Substitutions in a minibinder against a Colwellia ponticola carbohydrate-binding domain-containing protein

Target sequence: MVIDGILDDDAWNATPVFTTNYQVFPRTLSKHHNNFSYRVITTEKGIFLGLKATTENILRIRTQENDKVFSNDHFQIMLDVNNDEQESYIFVINHQGNYFDGNYNIGREIDLDWSAQWEYQVKIDNDNWIAEVFIPWDTMTFSVEAKNELGVYISRFDESSNATYASAPVNKEMNGFFQKFSTIFNHRC

Starting minibinder, 65 residues: GAILYIQSVFRLPNSKGKYNYYALIRILDLETGLKFMVINRIEKEEYEEYRRRIKELGKPVVIYQ

Structure prediction before any mutation:
Amino acid sequence: MVIDGILDDDAWNATPVFTTNYQVFPRTLSKHHNNFSYRVITTEKGIFLGLKATTENILRIRTQENDKVFSNDHFQIMLDVNNDEQESYIFVINHQGNYFDGNYNIGREIDLDWSAQWEYQVKIDNDNWIAEVFIPWDTMTFSVEAKNELGVYISRFDESSNATYASAPVNKEMNGFFQKFSTIFNHRC
Amino acid sequence: GAILYIQSVFRLPNSKGKYNYYALIRILDLETGLKFMVINRIEKEEYEEYRRRIKELGKPVVIYQ
């Protein structure tokens, strides 16, 4: 699969699309659809994410400043690789191609010195922007006792409405806020 | 209502030689039972207060809404 910022019809069309969002800031308790959508493909080498966001005003100027990652329209990708809600790997991409990554453990500060080799490409499509992302399993530490599931949580800051939307678990009977995906990668520590 | 857990705070340099301040927030929505996690920008005064309280407590700051 090629990371080029294009969600190719053939490669991605066979993949379920998740569109249900909740507005988490300002928190309204209302459910929303299609503020953003995402697709997930897990492989033996890593996880691919296809992220699509609608925006009314696409900035074309790239910035290399870290402080401009979070102030622009962006996706936050949080992975719970041990499926225990204790450790999360955080990957952030804004519509200008700026990024942030970090590692978080409950009760400790985010490790800003943590760095990962992951691939991403951003593409602007008229009234949308798309992020195609690949995160190798080798960049993350898996516990030997890890469950056969990976937790995925995605949020988007919508600059046009100054609001943050987040994904939610598809199955309400499951505990936690991470959407669970295939067990293949538990053998890839 | 909701319960907010201020899990961590951090700062990043900006282009003016100063900082922007952020909080990693875990949210339990009491009506749906769903959990959310976001990184939001916060004011410097909030950063300093949360940083102090988390350090003193050794655990997240809890806010009820």

The site is a beta-sheet surface of the target and its surrounding loops. Its hydrophobic side chains include F100, Y104, I110 and L112 along the binder's first strand, and Y22, V24, M78 and Y153 along its third, with F70 meeting both. The target's loops add charged residues such as R27, E65 and D67. All structures and binding outcomes here are computed, with no experiment behind them.

1. The starting design, our current lead, is altered by F10->K, replacing a first-strand ring that rests against target F100, I110 and L112. Its predicted grip is greatly loosened. The variant finds no reliable binding position, probably because a charge is poorly accommodated among those nonpolar side chains.

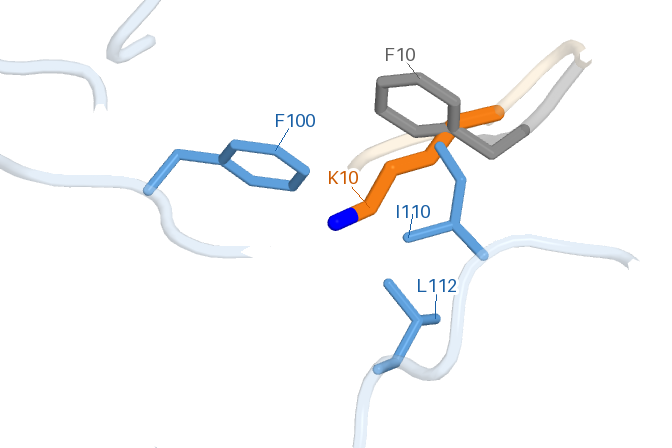
F10->K, with the old side chain gray, the new one orange, and target F100, I110 and L112 blue. The close-ups each come from a single predicted structure, whose polar contacts are dashed; a bond that most other predictions lack is treated as absent in the text.

2. F10->Y keeps the ring that meets this patch and adds a hydroxyl. The variant is predicted to be a far worse binder than the current lead. It too lacks a convincing pose, suggesting little room here for a polar group.

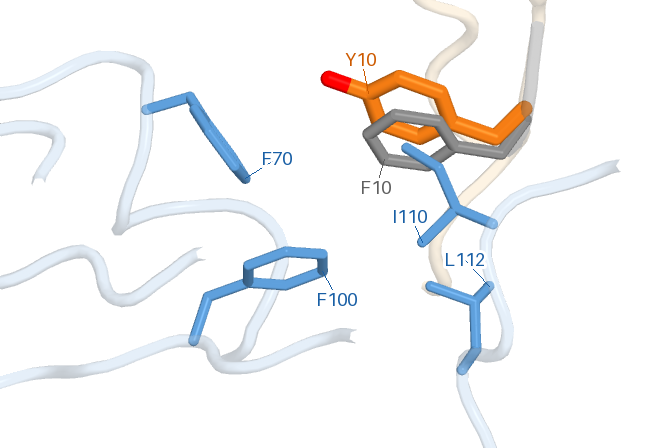
F10->Y laid onto the earlier pose, with target F70, F100, I110 and L112.

3. P13->L/F36->R/M37->Q/Q65->N spans three strands. Binder P13 grazes target D67, and Q65 hydrogen-bonds to target R27. In the third strand, F36 lies against target Y22, V24 and Y153, and M37 against target M78 and Y153. The set seems to hurt predicted binding badly. No dependable complex emerges. Making both hydrophobic residues polar is a plausible cause, though the substitutions cannot be separated.

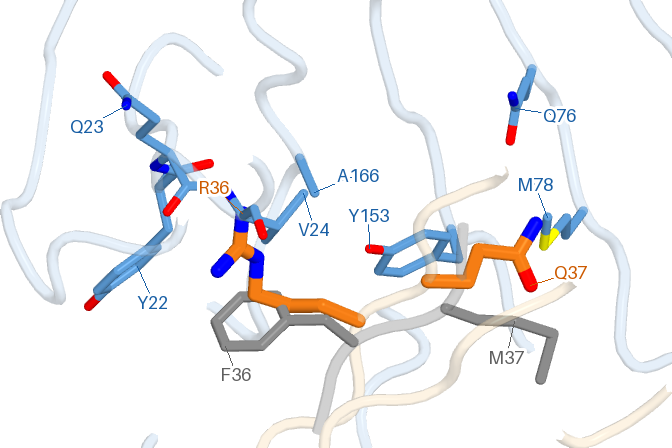
M37->Q/F36->R laid onto the earlier pose, with target Y22, V24, M78 and Y153.

4. In N20->P/I27->P/D29->E/F36->M, F36 changes along with part of the second strand, where N20 brushes target D67, I27 brushes target V24 and R27, and D29 pairs with that arginine. When these are introduced, modelled binding is severely weakened. The binder cannot be placed with confidence. Proline lacks the amide hydrogen used in strand pairing, so the sheet itself may suffer.

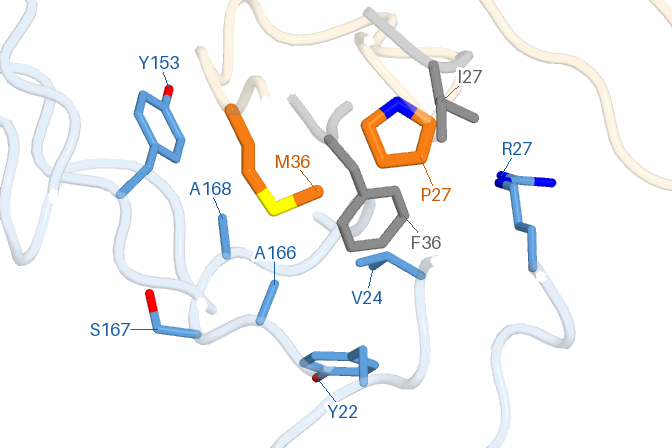
F36->M/I27->P, with target Y22, V24, R27 and Y153.

5. E31->K reverses a charge in a binder loop that has no lasting contact with the target. In terms of predicted binding, it is neither a gain nor a loss. The lysine finds no steady partner either, which probably explains the indifference, and it is not kept.

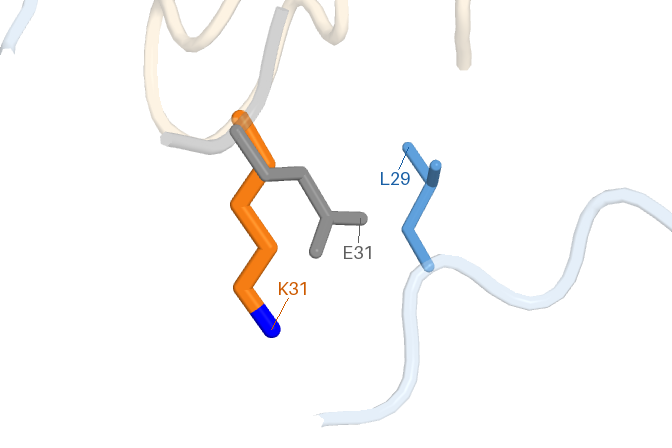
E31->K, with target L29.

6. The binder is next altered by S8->Q/N20->Q/R26->A/D29->E. The old residues respectively touch target Y104, graze D67, meet F177 and form a salt bridge with R27. The predicted grip is loosened. Binder Q8 and Q20 gain hydrogen bonds to the target backbone at R108 and D67, but Q8 leaves Y104 and binder E29 misses the salt bridge. The new bonds apparently do not repay the combined cost.

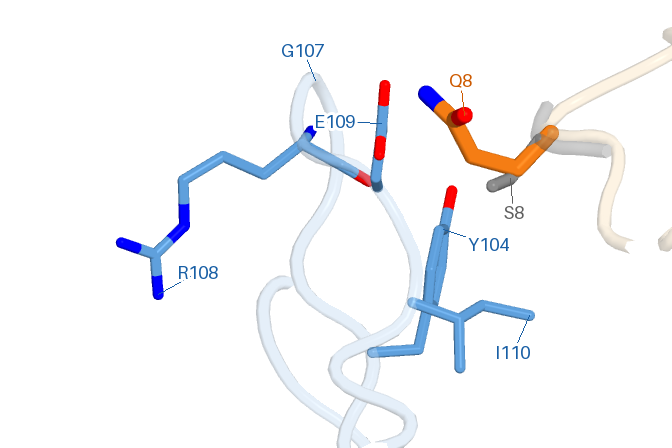
S8->Q, with target Y104, R108, E109 and I110.

7. Q65->P replaces the binder's last residue, which hydrogen-bonds to target R27. The variant is predicted to bind about as well as the current lead, which stays. Proline simply rests against the arginine, and binder D29 also loses its salt bridge, so these polar links to R27 appear dispensable.

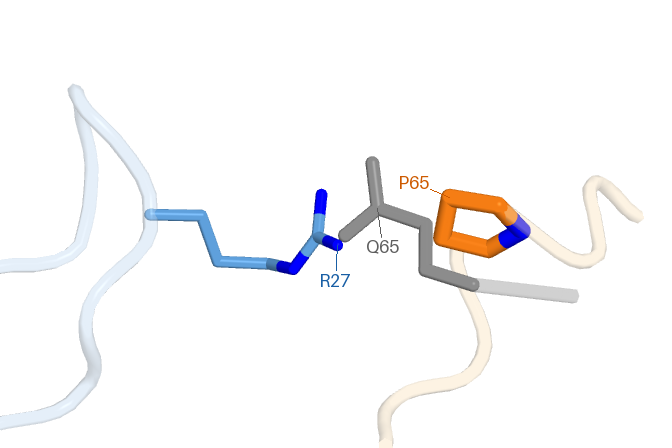
Q65->P, with target R27.

8. K35->S shortens a third-strand side chain lying against target F177. This seems to help predicted binding, and the variant becomes the current lead. Serine hardly reaches F177, while binder S8 gains a hydrogen bond to the backbone of target R108, and binder N14 and I39 lose contact with target D67 and M78. A small reseating may be responsible, but the local contacts do not explain the gain.

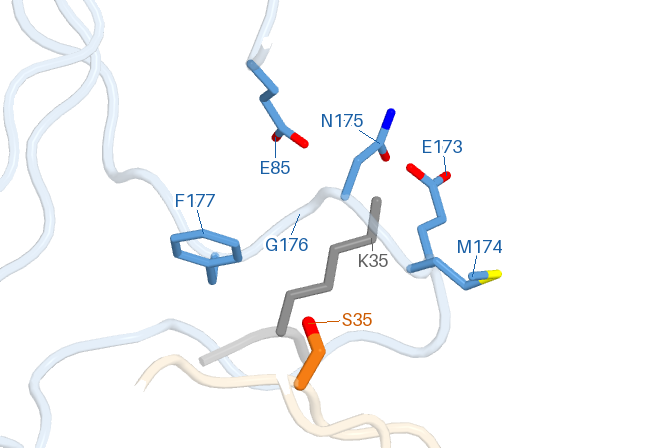
K35->S, with target E85, M174 and F177.

9. I27->Q/L34->Y/F36->I/I39->Y falls mostly on the third strand. In the new lead, I27 skims target R27, L34 meets target Y22, F36 meets target V24 and L29, and I39 meets target F70 and Q76. When the set is introduced, computed binding is sharply weakened. No trustworthy pose results. The third strand remains largely hydrophobic, so side-chain shape may matter too.

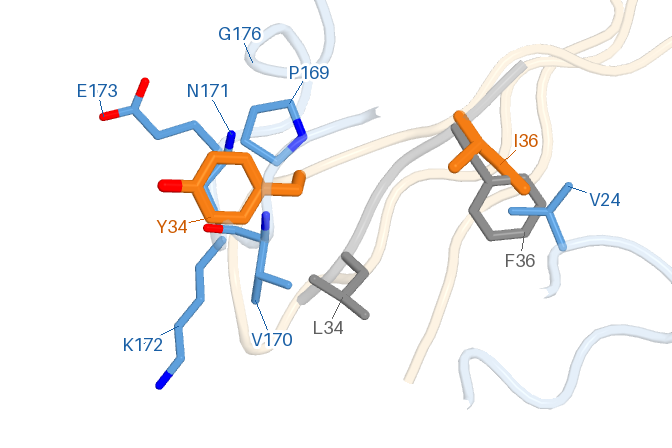
F36->I/L34->Y laid onto the earlier pose, with target V24, P169 and N171.

10. F10->I replaces the ring now contacting target F70, F100 and I110. For predicted binding, it is a step backward. Isoleucine retains F100 and I110 but loses F70, and new contacts elsewhere with target R108 and E109 do not compensate. Staying nonpolar seems to preserve the pose, though with a poorer fit.

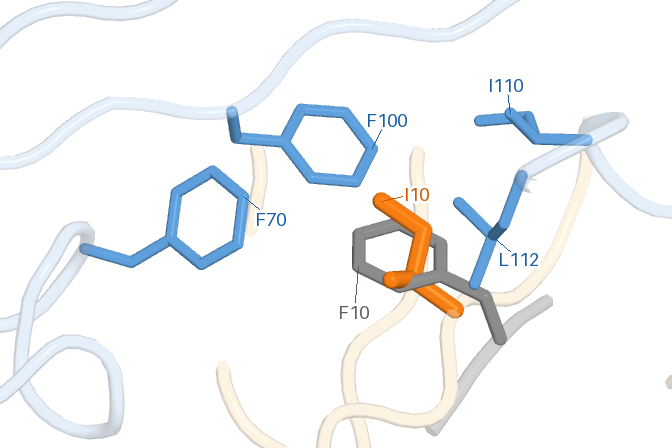
F10->I, with target F70, F100, I110 and L112.

11. The binder is altered by I39->K, where isoleucine sits against target F70 and Q76. Its modelled grip is greatly loosened. There is no credible pose to inspect, but burying a charge beside that phenylalanine is probably costly.

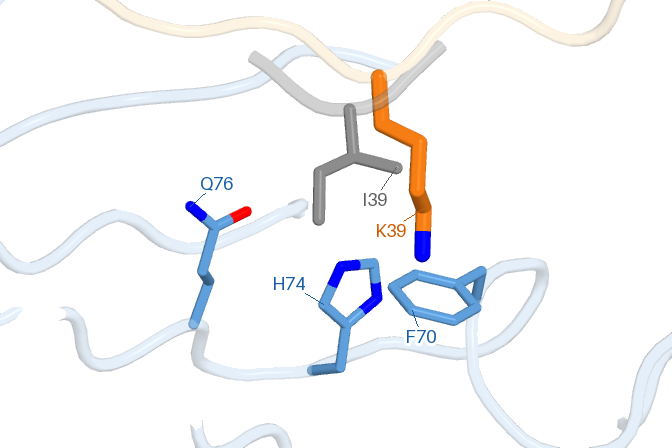
I39->K laid onto the earlier pose, with target F70, H74 and Q76.

12. S8->I/K16->R/I39->Q/K59->E changes the same isoleucine together with S8, which touches target Y104 and hydrogen-bonds to the target backbone at R108 and I110. In the binder's loops, K16 has no steady partner and K59 grazes target G107. The variant is predicted to be a far worse binder. Its placement is unresolved; losing either the serine hydroxyl or the nonpolar side chain at 39 could contribute.

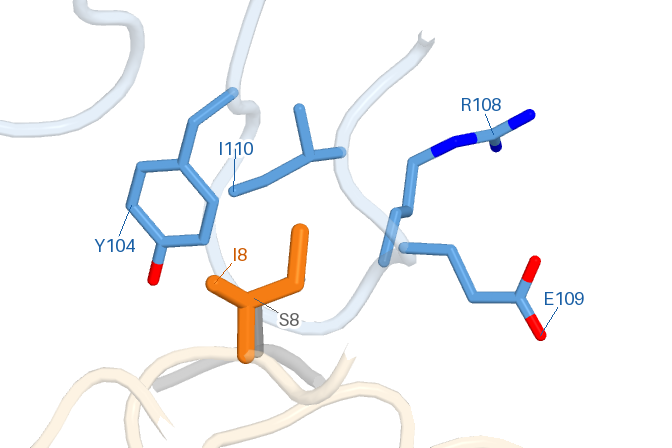
S8->I laid onto the earlier pose, with target Y104, R108, E109 and I110.

13. S8->I/K16->Y/G33->E/F36->Y again replaces that serine, along with two residues lacking steady contacts and the ring against target V24 and L29. The set seems to hurt predicted binding considerably. Binder Y36 keeps those neighbours and adds target R27, Y16 reaches target N66, and E33 skims target N171 and K172. Binder I8 touches target Y104 and I110 but cannot make serine's hydrogen bonds, one possible cause among several.

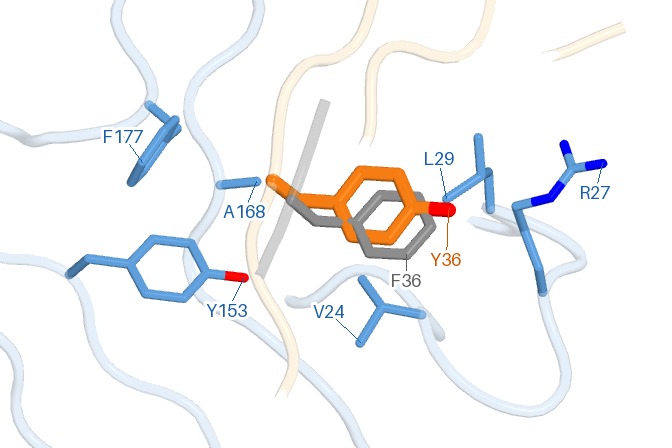
F36->Y, with target V24, R27, L29 and Y153.

14. Y5->W enlarges a first-strand aromatic that makes no persistent target contact. When it is introduced, predicted binding is essentially unchanged, and the current lead stays. The tryptophan does not engage the target either, so its extra surface presumably goes unused.

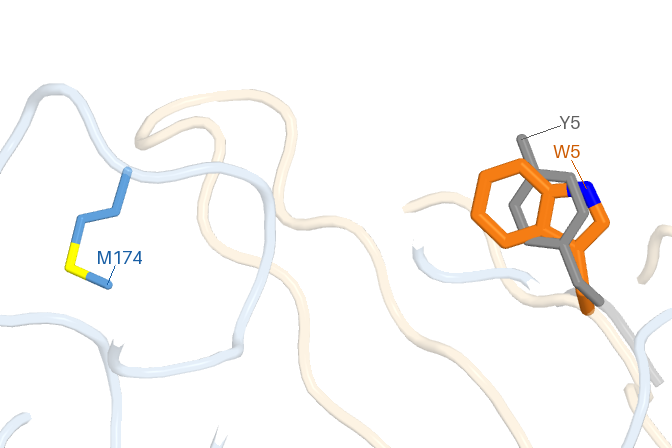
Y5->W, with target M174.

15. S15->E replaces a loop serine hydrogen-bonded to the backbone of target E65. In computed binding it is neither a gain nor a loss, and it is not adopted. Glutamate only brushes target N66 and K68, suggesting that the original bond contributes little.

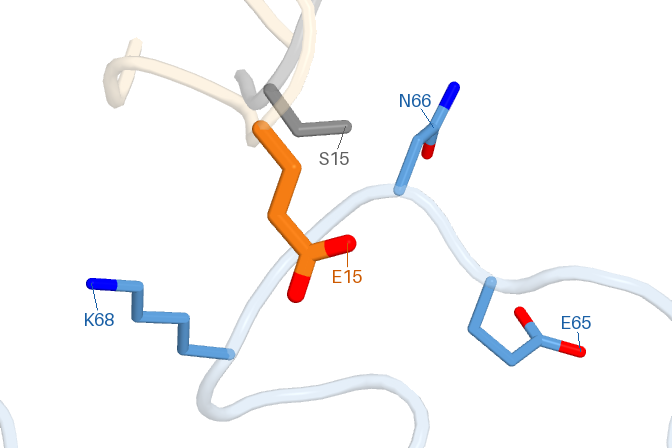
S15->E, with target E65, N66 and K68.

16. The binder is altered by F10->L, again replacing the ring against target F70, F100 and I110. Its predicted grip stays about as it was, and F10 is retained. Leucine keeps only F100, while binder L24 picks up target I110. An aromatic ring thus seems unnecessary. Since leucine also loses F70, isoleucine's poorer showing may reflect its branching close to the backbone.

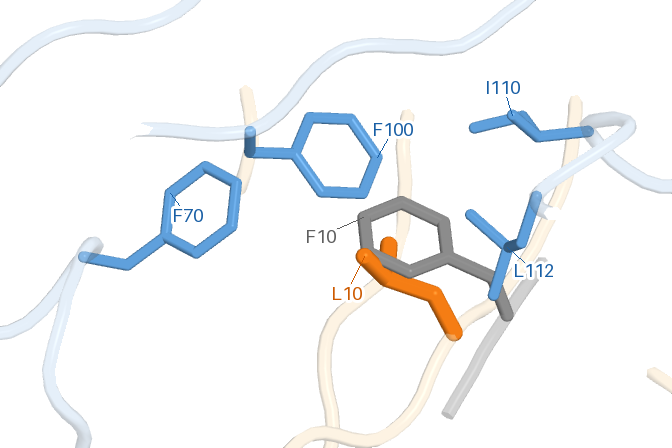
F10->L, with target F70, F100, I110 and L112.

17. Q7->L/L34->Q/S35->K/Y50->W includes a return to the original lysine. Beforehand, Q7 touches target Y104 and makes a backbone hydrogen bond to it, L34 meets target Y22, S35 grazes target F177, and Y50 in the helix has no steady contact. In predicted binding this is a large improvement, and it becomes the current lead. Binder L7 rests on target Y104, Q34 adds a hydrogen bond to target Y22 while staying against it, and K35 forms a salt bridge with target E85. Binder L4 and F10 also gain target F25 and L112. The starting lysine lacked that bridge, so its value may depend on context, but no single substitution can take the credit.

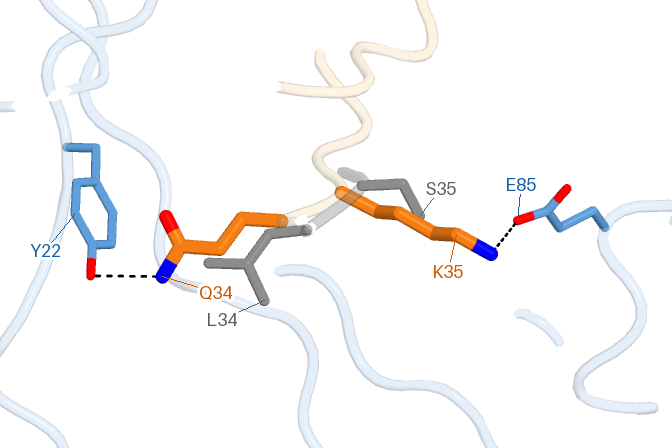
L34->Q/S35->K, with the old binder laid onto the new pose beside target Y22 and E85.

Variant 17 is the best overall, predicted to bind far better than the start. With K35->S reversed, its net changes are Q7->L/L34->Q/Y50->W.

Final sequence: GAILYILSVFRLPNSKGKYNYYALIRILDLETGQKFMVINRIEKEEYEEWRRRIKELGKPVVIYQ

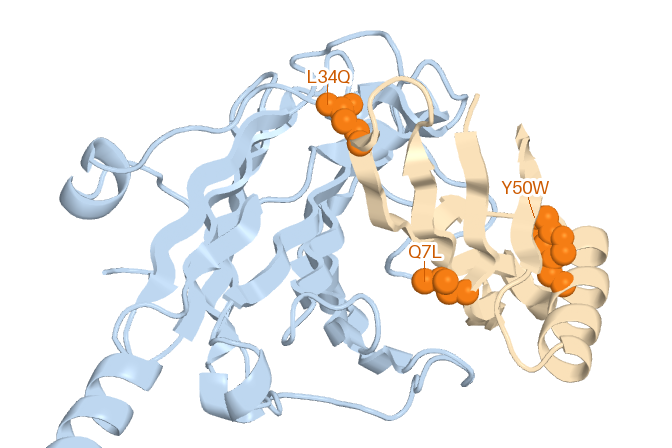
The final complex, with the target pale blue, the binder pale orange, and side chains that differ from the start as orange spheres.

For this target, the predictions favor a binder sheet with a nonpolar centre. Position 10 wants phenylalanine or leucine against the patch around target F100; isoleucine does worse, and lysine and tyrosine much worse. Position 39 favors isoleucine over lysine beside target F70. Binder L24 and M37 cover target M78, and F36 covers target Y22, V24 and L29. Every variant replacing F36 fares badly, though always with other substitutions present.

Around that centre, the favored design has leucine at 7 on target Y104, serine at 8 bonding to the target backbone, glutamine at 34 bonding to target Y22, and lysine at 35 paired with target E85, choices supported only in combination. Binder positions 5, 15, 31 and 65 tolerate the single substitutions tried. The predictions argue chiefly against putting charged or polar groups into the hydrophobic contacts and, less certainly, against prolines in the second strand.